# Designing a minibinder against methylated-DNA--protein-cysteine methyltransferase

The target is methylated-DNA--protein-cysteine methyltransferase.

Target sequence: MGSSWRNLSTPIGWIQLEASEGFLTKLDFLGEEPKDKGHSIDDPKDEEILEKTANQLDQYFQKKIQRFDLPLNPQGTIFQQRIWKILQQIPYGHTWTYKELAVAYGDVLAIRAVGKANGANPIPIIIPCHRVIGANGHLIGYSGGLERKIALLTLEGSTLF

Starting binder sequence: MTLEELQAKADFLKVQIILEKAKMIVYGMGMKKARAEVAAGIRVAENRREDRRLQRKYREAKAEMERLQRELREVERAMQ

Modelled complex:
């Protein structure tokens, strides 16, 4: 246990933020408006992080910031965590292919593995897995749905069509 | 509402509109695929059903986009 959460309305749908030990750990798309629009604080350090995250998401959707400044602790394998750190190097308004992500990791033969790690990102939007696209600009998938991926790329000025 | 609050609401609506347009793109791609498969004789009944489902989704997204656009115009008018 030991995690705090907050539900938040965004213009691309409701999300749930989770924090633990003063770090943001998860962002989930909820699919529908939740019945409980509140929060639960398990660790006092988490309250500040959840508030800071909500504020930066608001600023992001208002196009006032292009980068997030948040303490992140996404849970995963050492490999997944390395990929998620590399994703944070993809600039706002730009995209990388899955091959480019594999090259950045240091193993061009790892394309399928980096793609799987990209899709397993527990903190979408903030860790910019939406900025990774298929060869020739094809959109392959996104944990929040292809429509949200297109919306985020459009917002960031990365129009592919 | 203050001007700052109106601007924040307008920005929120603009992104909601982007999402509805993105939905229409995705549903349109799905309809095109389903229709091509019907024409090729592939899973015809299933693909006809999927095409009808996606048409409904597309119309719903379009209607919501238009509603949001009207709301955005009201907010912009209030800022004048």
């Amino acid at each position: 246990m030991g995690s705090s959460w907050r539900n938040l309305s965004t213009p691309i749908g409701w999300i749930q933020l989770e924090a633990s030990e003063g770090f943001l750990t998860k962002l989930d798309f909820l699919g529908e408006e939740p019945k409980d629009k509140g929060h639960s604080i398990d660790d006092p350090k988490d309250e500040e992080i959840l508030e800071k995250t909500a504020n930066q998401l608001d600023q992001y959707f208002q196009k006032k910031i292009q980068r997030f400044d948040l303490p992140l602790n996404p849970q995963g394998t050492i490999f997944q965590q390395r990929i998620w750190k590399i994703l944070q190097q993809i600039p706002y308004g730009h995209t990388w292919t899955y091959k480019e992500l594999a090259v950045a990791y240091g193993d061009v033969l790892a394309i399928r593995a980096v793609g799987k790690a990209n899709g397993a990102n527990p903190i979408p939007i903030i860790i910019p897995c939406h900025r990774v696209i298929g060869a020739n600009g094809h959109l392959i998938g996104y944990s929040g749905g292809l429509e949200r991926k297109i919306a985020l790329l459009t917002l960031e000025g990365s129009t592919l069509f | 509402m203050t001007l700052e609050e109106l601007q924040a609401k307008a920005d929120f609506l603009k992104v909601q509109i982007i999402l509805e347009k993105a939905k229409m793109i995705v549903y349109g791609m799905g309809m095109k695929k389903a229709r091509a498969e019907v024409a090729a004789g592939i899973r015809v009944a299933e693909n006809r059903r999927e095409d009808r489902r996606l048409q409904r989704k597309y119309r719903e997204a379009k209607a919501e986009m238009e509603r949001l656009q009207r709301e955005l115009r009201e907010v912009e008018r209030a800022m004048q």

Every structure and every effect on binding described here comes from computation, and none has been measured.

## Trial 1: p.Val26Ala

The substitution p.Val26Ala is predicted to impair binding. Val26, in the binder's first helix, rests against Leu146 and Glu147 on a target helix. Alanine reaches the same residues with two fewer methyl groups, so it probably buries less of their surface. The starting design remains the running best.

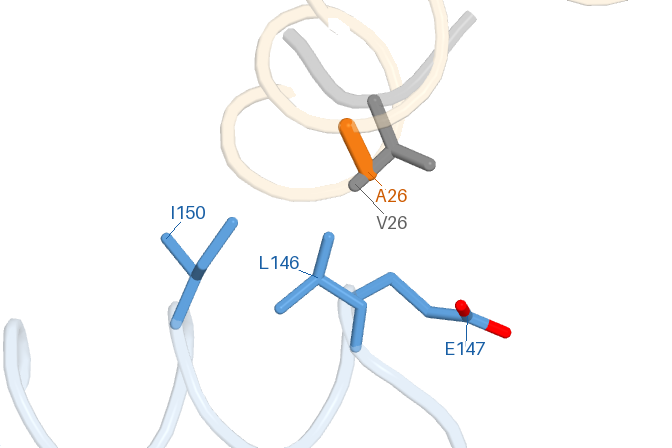
The p.Val26Ala site, with the old side chain in gray, the new one in orange, and target Leu146, Glu147 and Ile150 in blue. Throughout, dashed lines are the polar contacts of just the one model drawn; a bond that most other predictions lack is treated as absent in the text.

## Trial 2: p.Asp11Gln + p.Ala22Asn

With p.Asp11Gln + p.Ala22Asn, the modelled interface deteriorates sharply. Binder Gln11 keeps the aspartate's contact with target Gln62 and adds a hydrogen bond to the backbone of target Phe61. Binder Ala22 lies against target Glu147, Ile150 and Ala151; asparagine there hydrogen-bonds to the Glu147 backbone but loses Ala151, as does binder Leu19.

The larger residue at position 22 may wedge the helices apart at a cost that the new bonds cannot repay, though the two substitutions are not separated here. Neither is kept.

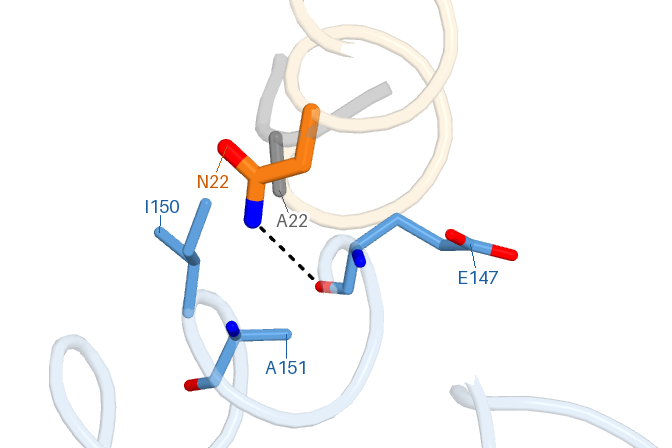
Binder p.Ala22Asn beside target Glu147, Ile150 and Ala151.

## Trial 3: p.Val26Thr

Predicted binding is essentially unchanged by p.Val26Thr. Threonine has valine's branched shape, with a hydroxyl in place of one methyl group. It holds the contact with target Leu146 and gives up the one with Glu147, which suggests that the similar shape is enough in this setting. The running best retains Val26.

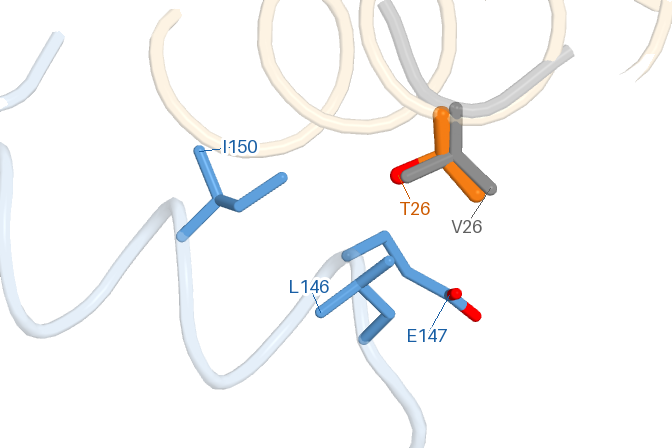
Binder p.Val26Thr with target Leu146, Glu147 and Ile150.

## Trial 4: p.Gly30Tyr

The substitution p.Gly30Tyr is predicted to improve binding. Gly30, farther along the binder's first helix, has no lasting contact with the target, and tyrosine only grazes target Leu146. So light a touch hardly explains the gain. Glycine's flexibility makes it a poor helix former, and replacing it may steady the binding helix. Tyr30 is carried forward in the new running best.

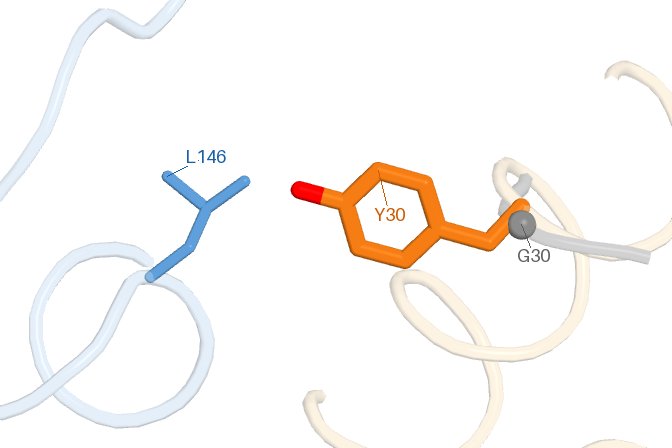
Binder p.Gly30Tyr near target Leu146.

## Trial 5: p.Phe12Asn + p.Val15Ala

The pair p.Phe12Asn + p.Val15Ala is expected to hurt binding severely. In the running best, binder Phe12 covers Thr10 and Pro11 of a target loop, while binder Val15 meets target Pro11 and Phe61. After the change, the binder cannot be placed reliably on the target. Making one residue polar and shortening the other probably strips away a continuous hydrophobic patch, although the share of each is unknown. Both substitutions are discarded.

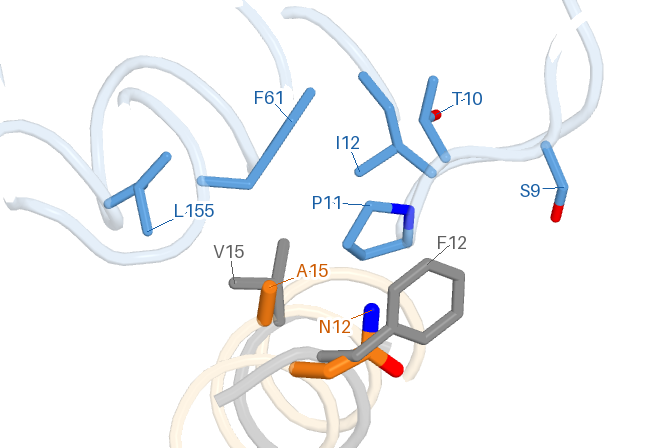
Binder p.Phe12Asn + p.Val15Ala with target residues including Thr10, Pro11 and Phe61.

## Trial 6: p.Ala22Trp

The substitution p.Ala22Trp is predicted to impair binding greatly. The methyl group of binder Ala22 fits among target Glu147, Ile150 and Ala151, whereas the tryptophan variant has no dependable bound arrangement. The likely cause is crowding: where two helices approach closely, a bulky indole ring has nowhere to go, however hydrophobic it is. Ala22 stays.

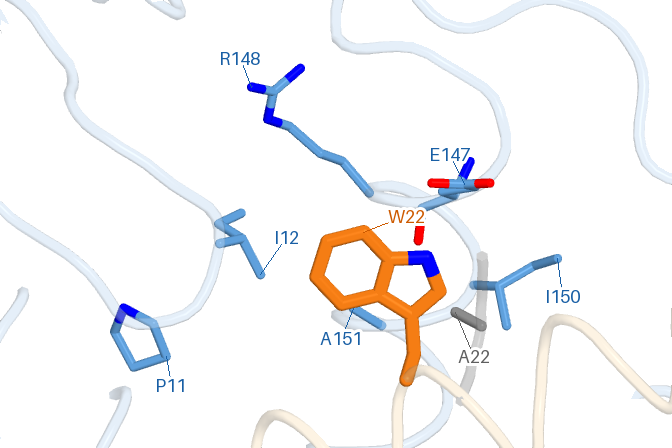
Binder p.Ala22Trp with nearby target residues, including Glu147, Arg148, Ile150 and Ala151.

## Trial 7: p.Ala8Gly

With p.Ala8Gly, the modelled interface fares about as well as before. Binder Ala8 only brushes target Gln62, and glycine makes no persistent contact. This methyl group at the edge of the site appears to contribute little. The running best is unchanged.

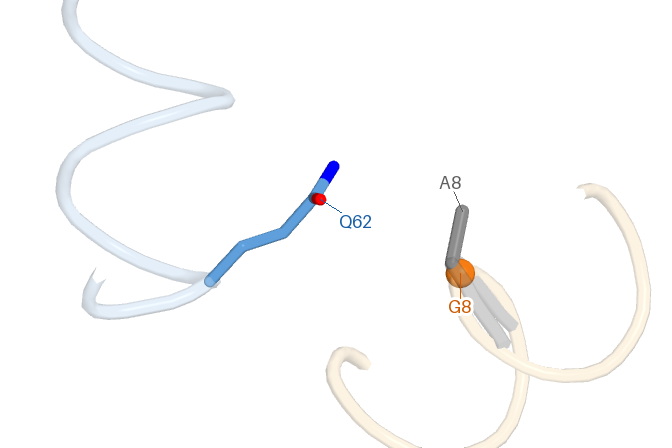
Binder p.Ala8Gly near target Gln62.

## Trial 8: p.Val26Thr

Made now in the design carrying Tyr30, p.Val26Thr is expected to hurt binding. Threonine again keeps target Leu146 and loses Glu147, and this time binder Ile25 settles more closely against target Ile150.

These contacts do not explain why a substitution that is neutral in trial 3 is costly here. The comparison suggests that tolerance of a polar group can depend on the rest of the binder. Val26 is retained.

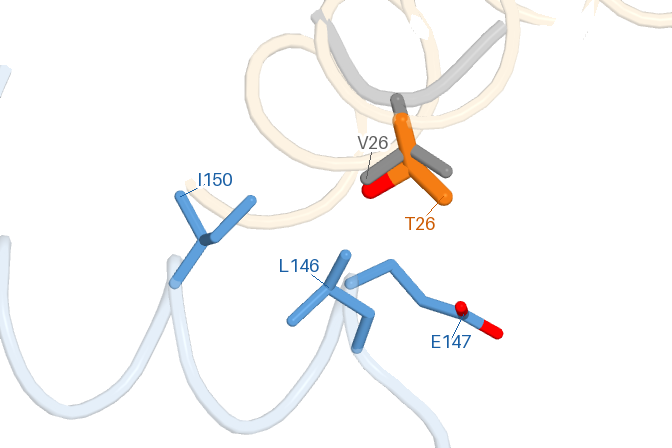
Binder p.Val26Thr alongside target Leu146, Glu147 and Ile150.

## Trial 9: p.Phe12Gln + p.Ile25Gln

Under p.Phe12Gln + p.Ile25Gln, the modelled interface deteriorates markedly. Binder Gln12 still meets target Pro11 but loses the contact that phenylalanine makes with target Thr10. At binder position 25, glutamine skims target Ile150 much as isoleucine does.

The contacts point to the missing aromatic ring, whose flat face suits the ring of a proline. A cost from making position 25 polar cannot be excluded, however. Neither substitution is adopted.

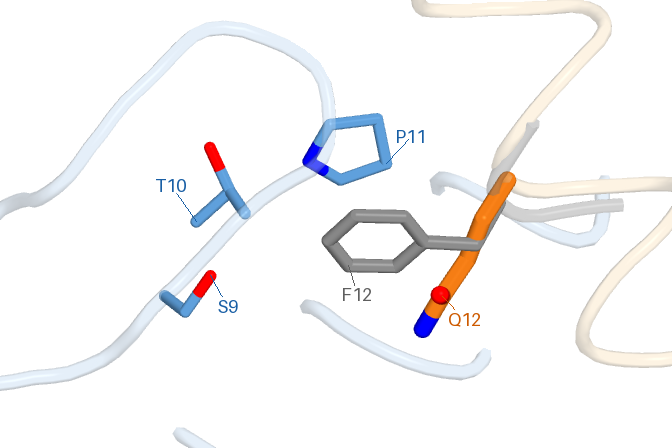
Binder p.Phe12Gln beside target Ser9, Thr10 and Pro11.

## Trial 10: p.Leu19Phe

The substitution p.Leu19Phe is expected to help binding. Binder Leu19 sits where Ile12 of the target loop meets Glu147, Arg148 and Ala151 of the target helix, and phenylalanine touches the same residues. Its larger ring probably fills this space more completely.

Although glutamate and arginine end in charged groups, their side chains begin with hydrocarbon segments that can line a nonpolar pocket. Phe19 joins Tyr30 in the running best.

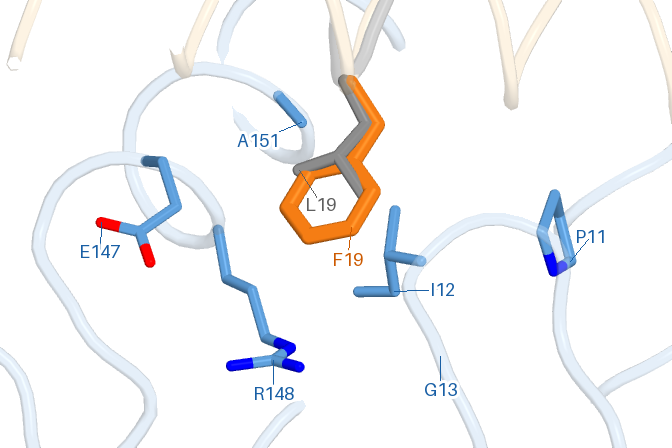
Binder p.Leu19Phe among target residues including Ile12, Glu147, Arg148 and Ala151.

## Trial 11: p.Ala8Asp + p.Phe19Tyr

Together, p.Ala8Asp + p.Phe19Tyr are predicted to impair binding substantially. Binder Asp8 turns a faint contact with target Gln62 into a hydrogen bond. Binder Tyr19 keeps all of phenylalanine's partners and adds a hydrogen bond to target Arg148.

The contacts alone do not account for the loss. A polar group must shed water to enter an interface, and the tyrosine hydroxyl or the aspartate charge may pay more for that than its new bond returns. The running best keeps Ala8 and Phe19.

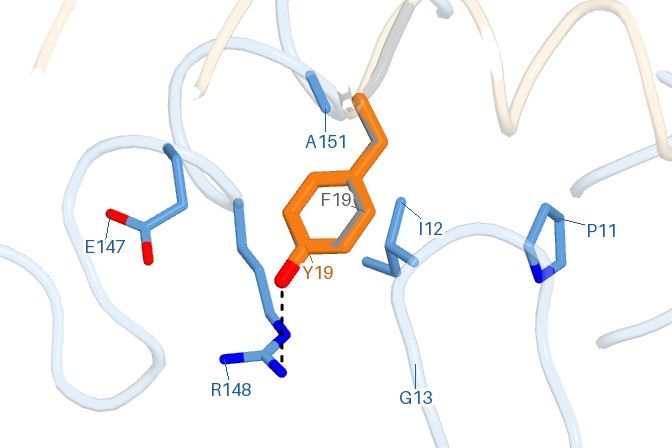
Binder p.Phe19Tyr with target residues including Ile12, Glu147, Arg148 and Ala151.

## Trial 12: p.Gln16Arg + p.Ala22Arg

The combination p.Gln16Arg + p.Ala22Arg is expected to hurt binding badly. Beforehand, binder Gln16 leans on target Pro11 and binder Ala22 nestles against the target helix; afterwards, the prediction settles on no clear complex. Arginine might seem a natural partner for target Glu147, but position 22 probably lacks room for it, as with tryptophan. The part played by Arg16 is unresolved, and both substitutions are dropped.

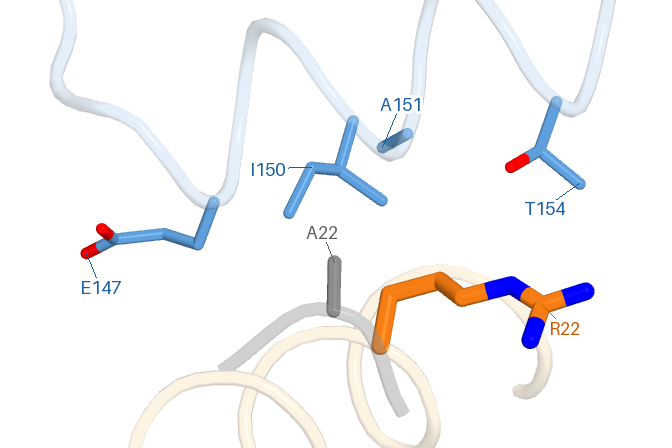
Binder p.Ala22Arg with target Glu147, Ile150, Ala151 and Thr154.

## Trial 13: p.Ala8Leu

The substitution p.Ala8Leu makes no appreciable difference to predicted binding. Leucine lies against target Gln62, which alanine scarcely reaches, but covering a polar side chain at the rim probably earns little. With glycine also neutral, binder position 8 seems fairly indifferent to size. Ala8 remains in the running best.

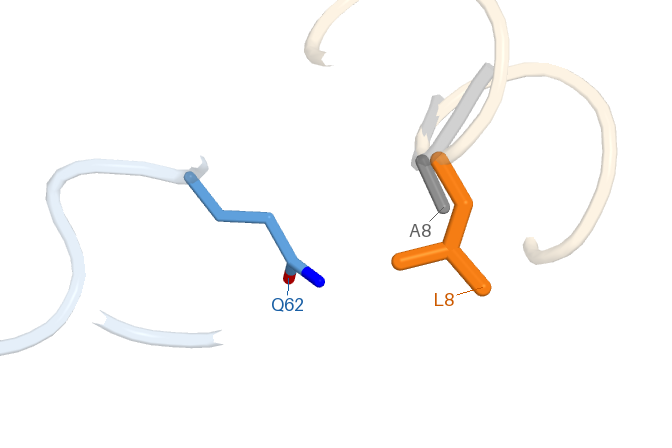
Binder p.Ala8Leu next to target Gln62.

## Trial 14: p.Ile25Val + p.Tyr30Phe

With p.Ile25Val + p.Tyr30Phe, expected binding stays roughly level. In the current running best, binder Ile25 rests against target Ile150, and the shorter valine only just reaches it. Removing the hydroxyl from binder Tyr30 ends its slight contact with target Leu146. This fits the idea that the gain in trial 4 owes more to replacing glycine than to a specific contact. Neither substitution is carried forward.

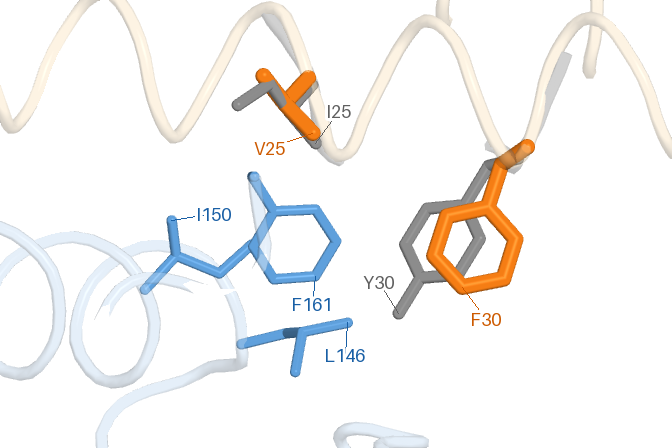
Binder p.Ile25Val + p.Tyr30Phe with target Leu146, Ile150 and Phe161.

## Trial 15: p.Asp11Ala + p.Ile25Met

With p.Asp11Ala + p.Ile25Met, the modelled interface improves. Binder Ala11 preserves the contact with target Gln62 while removing a charge, and alanine favors a helix more than aspartate does. Binder Met25 keeps target Ile150 and extends to target Phe161, an aromatic partner well suited to its flexible, sulfur-containing side chain.

Either substitution, or both, could be responsible for the gain. They enter the running best together.

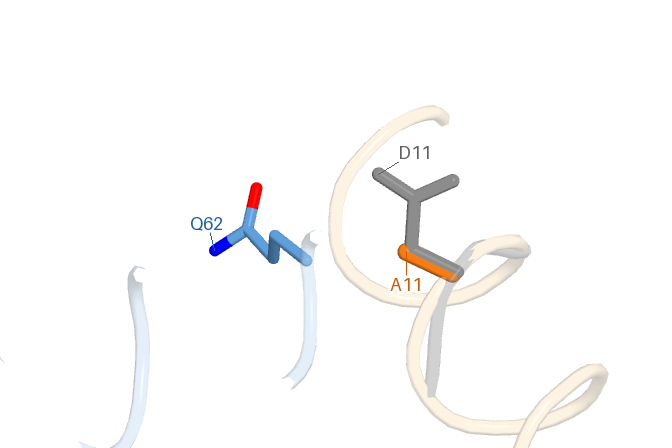
Binder p.Asp11Ala beside target Gln62.

## Trial 16: p.Ala22Leu + p.Lys23Arg

The pair p.Ala22Leu + p.Lys23Arg is predicted to impair binding severely. Binder Ala22 and Lys23 both touch target Glu147, with Ala22 also against Ile150 and Ala151, but the variant's position on the target is too uncertain to assign contacts. Because arginine preserves lysine's charge, the added bulk at position 22 is the likelier cause, though it is not tested alone here. The running best stands.

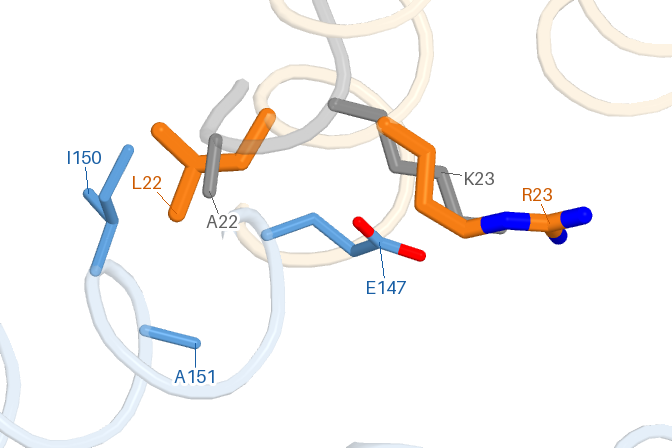
Binder p.Ala22Leu + p.Lys23Arg with target Glu147, Ile150 and Ala151.

## Trial 17: p.Phe19Pro

After p.Phe19Pro, the modelled interface deteriorates drastically. The ring that bridges target Ile12, Glu147, Arg148 and Ala151 is gone, and no trustworthy binding geometry emerges. Proline also lacks the backbone amide hydrogen that a helix needs, so it probably both empties the pocket and distorts the binder's first helix. Phe19 is kept.

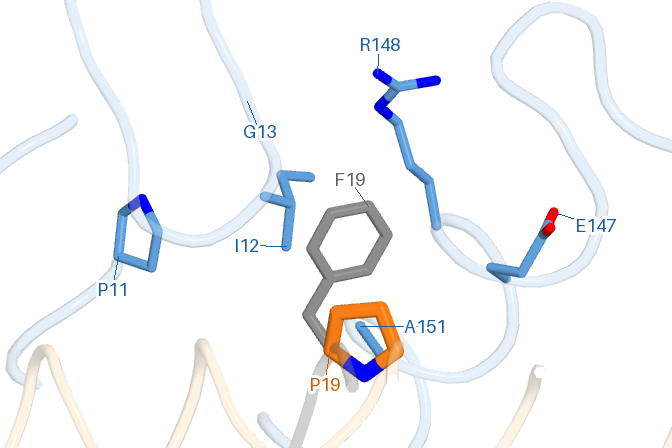
Binder p.Phe19Pro near target residues including Ile12, Glu147, Arg148 and Ala151.

## Trial 18: p.Gln16Arg + p.Phe19Gln

The combination p.Gln16Arg + p.Phe19Gln is expected to hurt binding greatly. Binder Arg16 maintains glutamine's contact with target Pro11. Binder Gln19, however, touches only target Ile12, losing Glu147, Arg148 and Ala151. A flexible, polar side chain seems unable to link the target loop and helix as the ring does, although Arg16 may add to the damage. Neither substitution is kept.

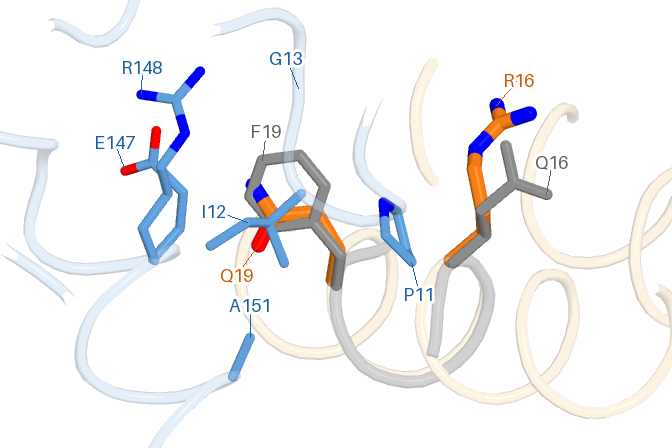
Binder p.Gln16Arg + p.Phe19Gln with target residues including Pro11, Ile12, Glu147, Arg148 and Ala151.

## The resulting design

The overall best is the design from trial 15, which carries p.Asp11Ala + p.Leu19Phe + p.Ile25Met + p.Gly30Tyr. It is predicted to bind far better than the starting design, and its interface is modelled with confidence.

Final binder sequence: MTLEELQAKAAFLKVQIIFEKAKMMVYGMYMKKARAEVAAGIRVAENRREDRRLQRKYREAKAEMERLQRELREVERAMQ

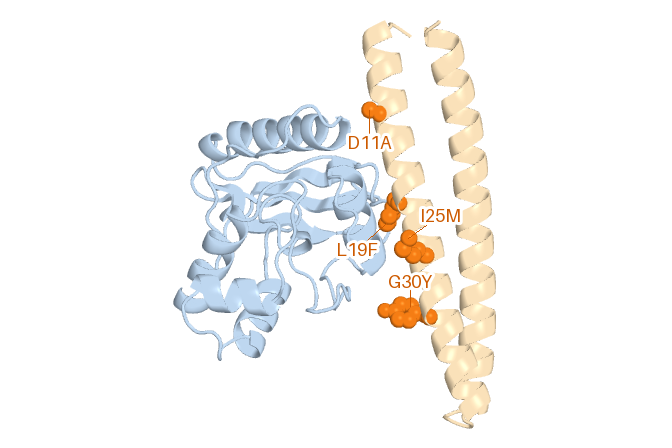
The whole final complex, with the target in pale blue, the binder in pale orange, and side chains that differ from the start as orange spheres.

## What this target wants from a binder

The predictions favor a helix with a largely nonpolar face, laid across the target loop at Thr10 to Ile12 and the target helix at Leu146 to Thr154. At its center, they favor a large residue next to a small one: phenylalanine at binder position 19 to fill the space between loop and helix, and alanine one turn away at position 22. Binder Phe12 and Val15 cover target Pro11 and appear to need their hydrophobic side chains, though that evidence comes from paired substitutions. Binder Gln16, Ile18 and Lys23 also make contact, but their individual preferences are not established.

Toward the ends of the binder's contact face, the predictions favor valine at position 26, an aromatic residue over glycine at 30, and methionine at 25 together with alanine at 11. Position 8 accepts glycine, alanine or leucine about equally.

They disfavor enlarging binder position 22, shortening Val26 to alanine, and placing proline at 19. Every variant with a polar side chain at binder position 12 or 19 also fares poorly, each alongside a second substitution. Added hydrogen bonds rescue none of the designs in which they appear, so close nonpolar fit looks like the better guide to predicted binding on this surface.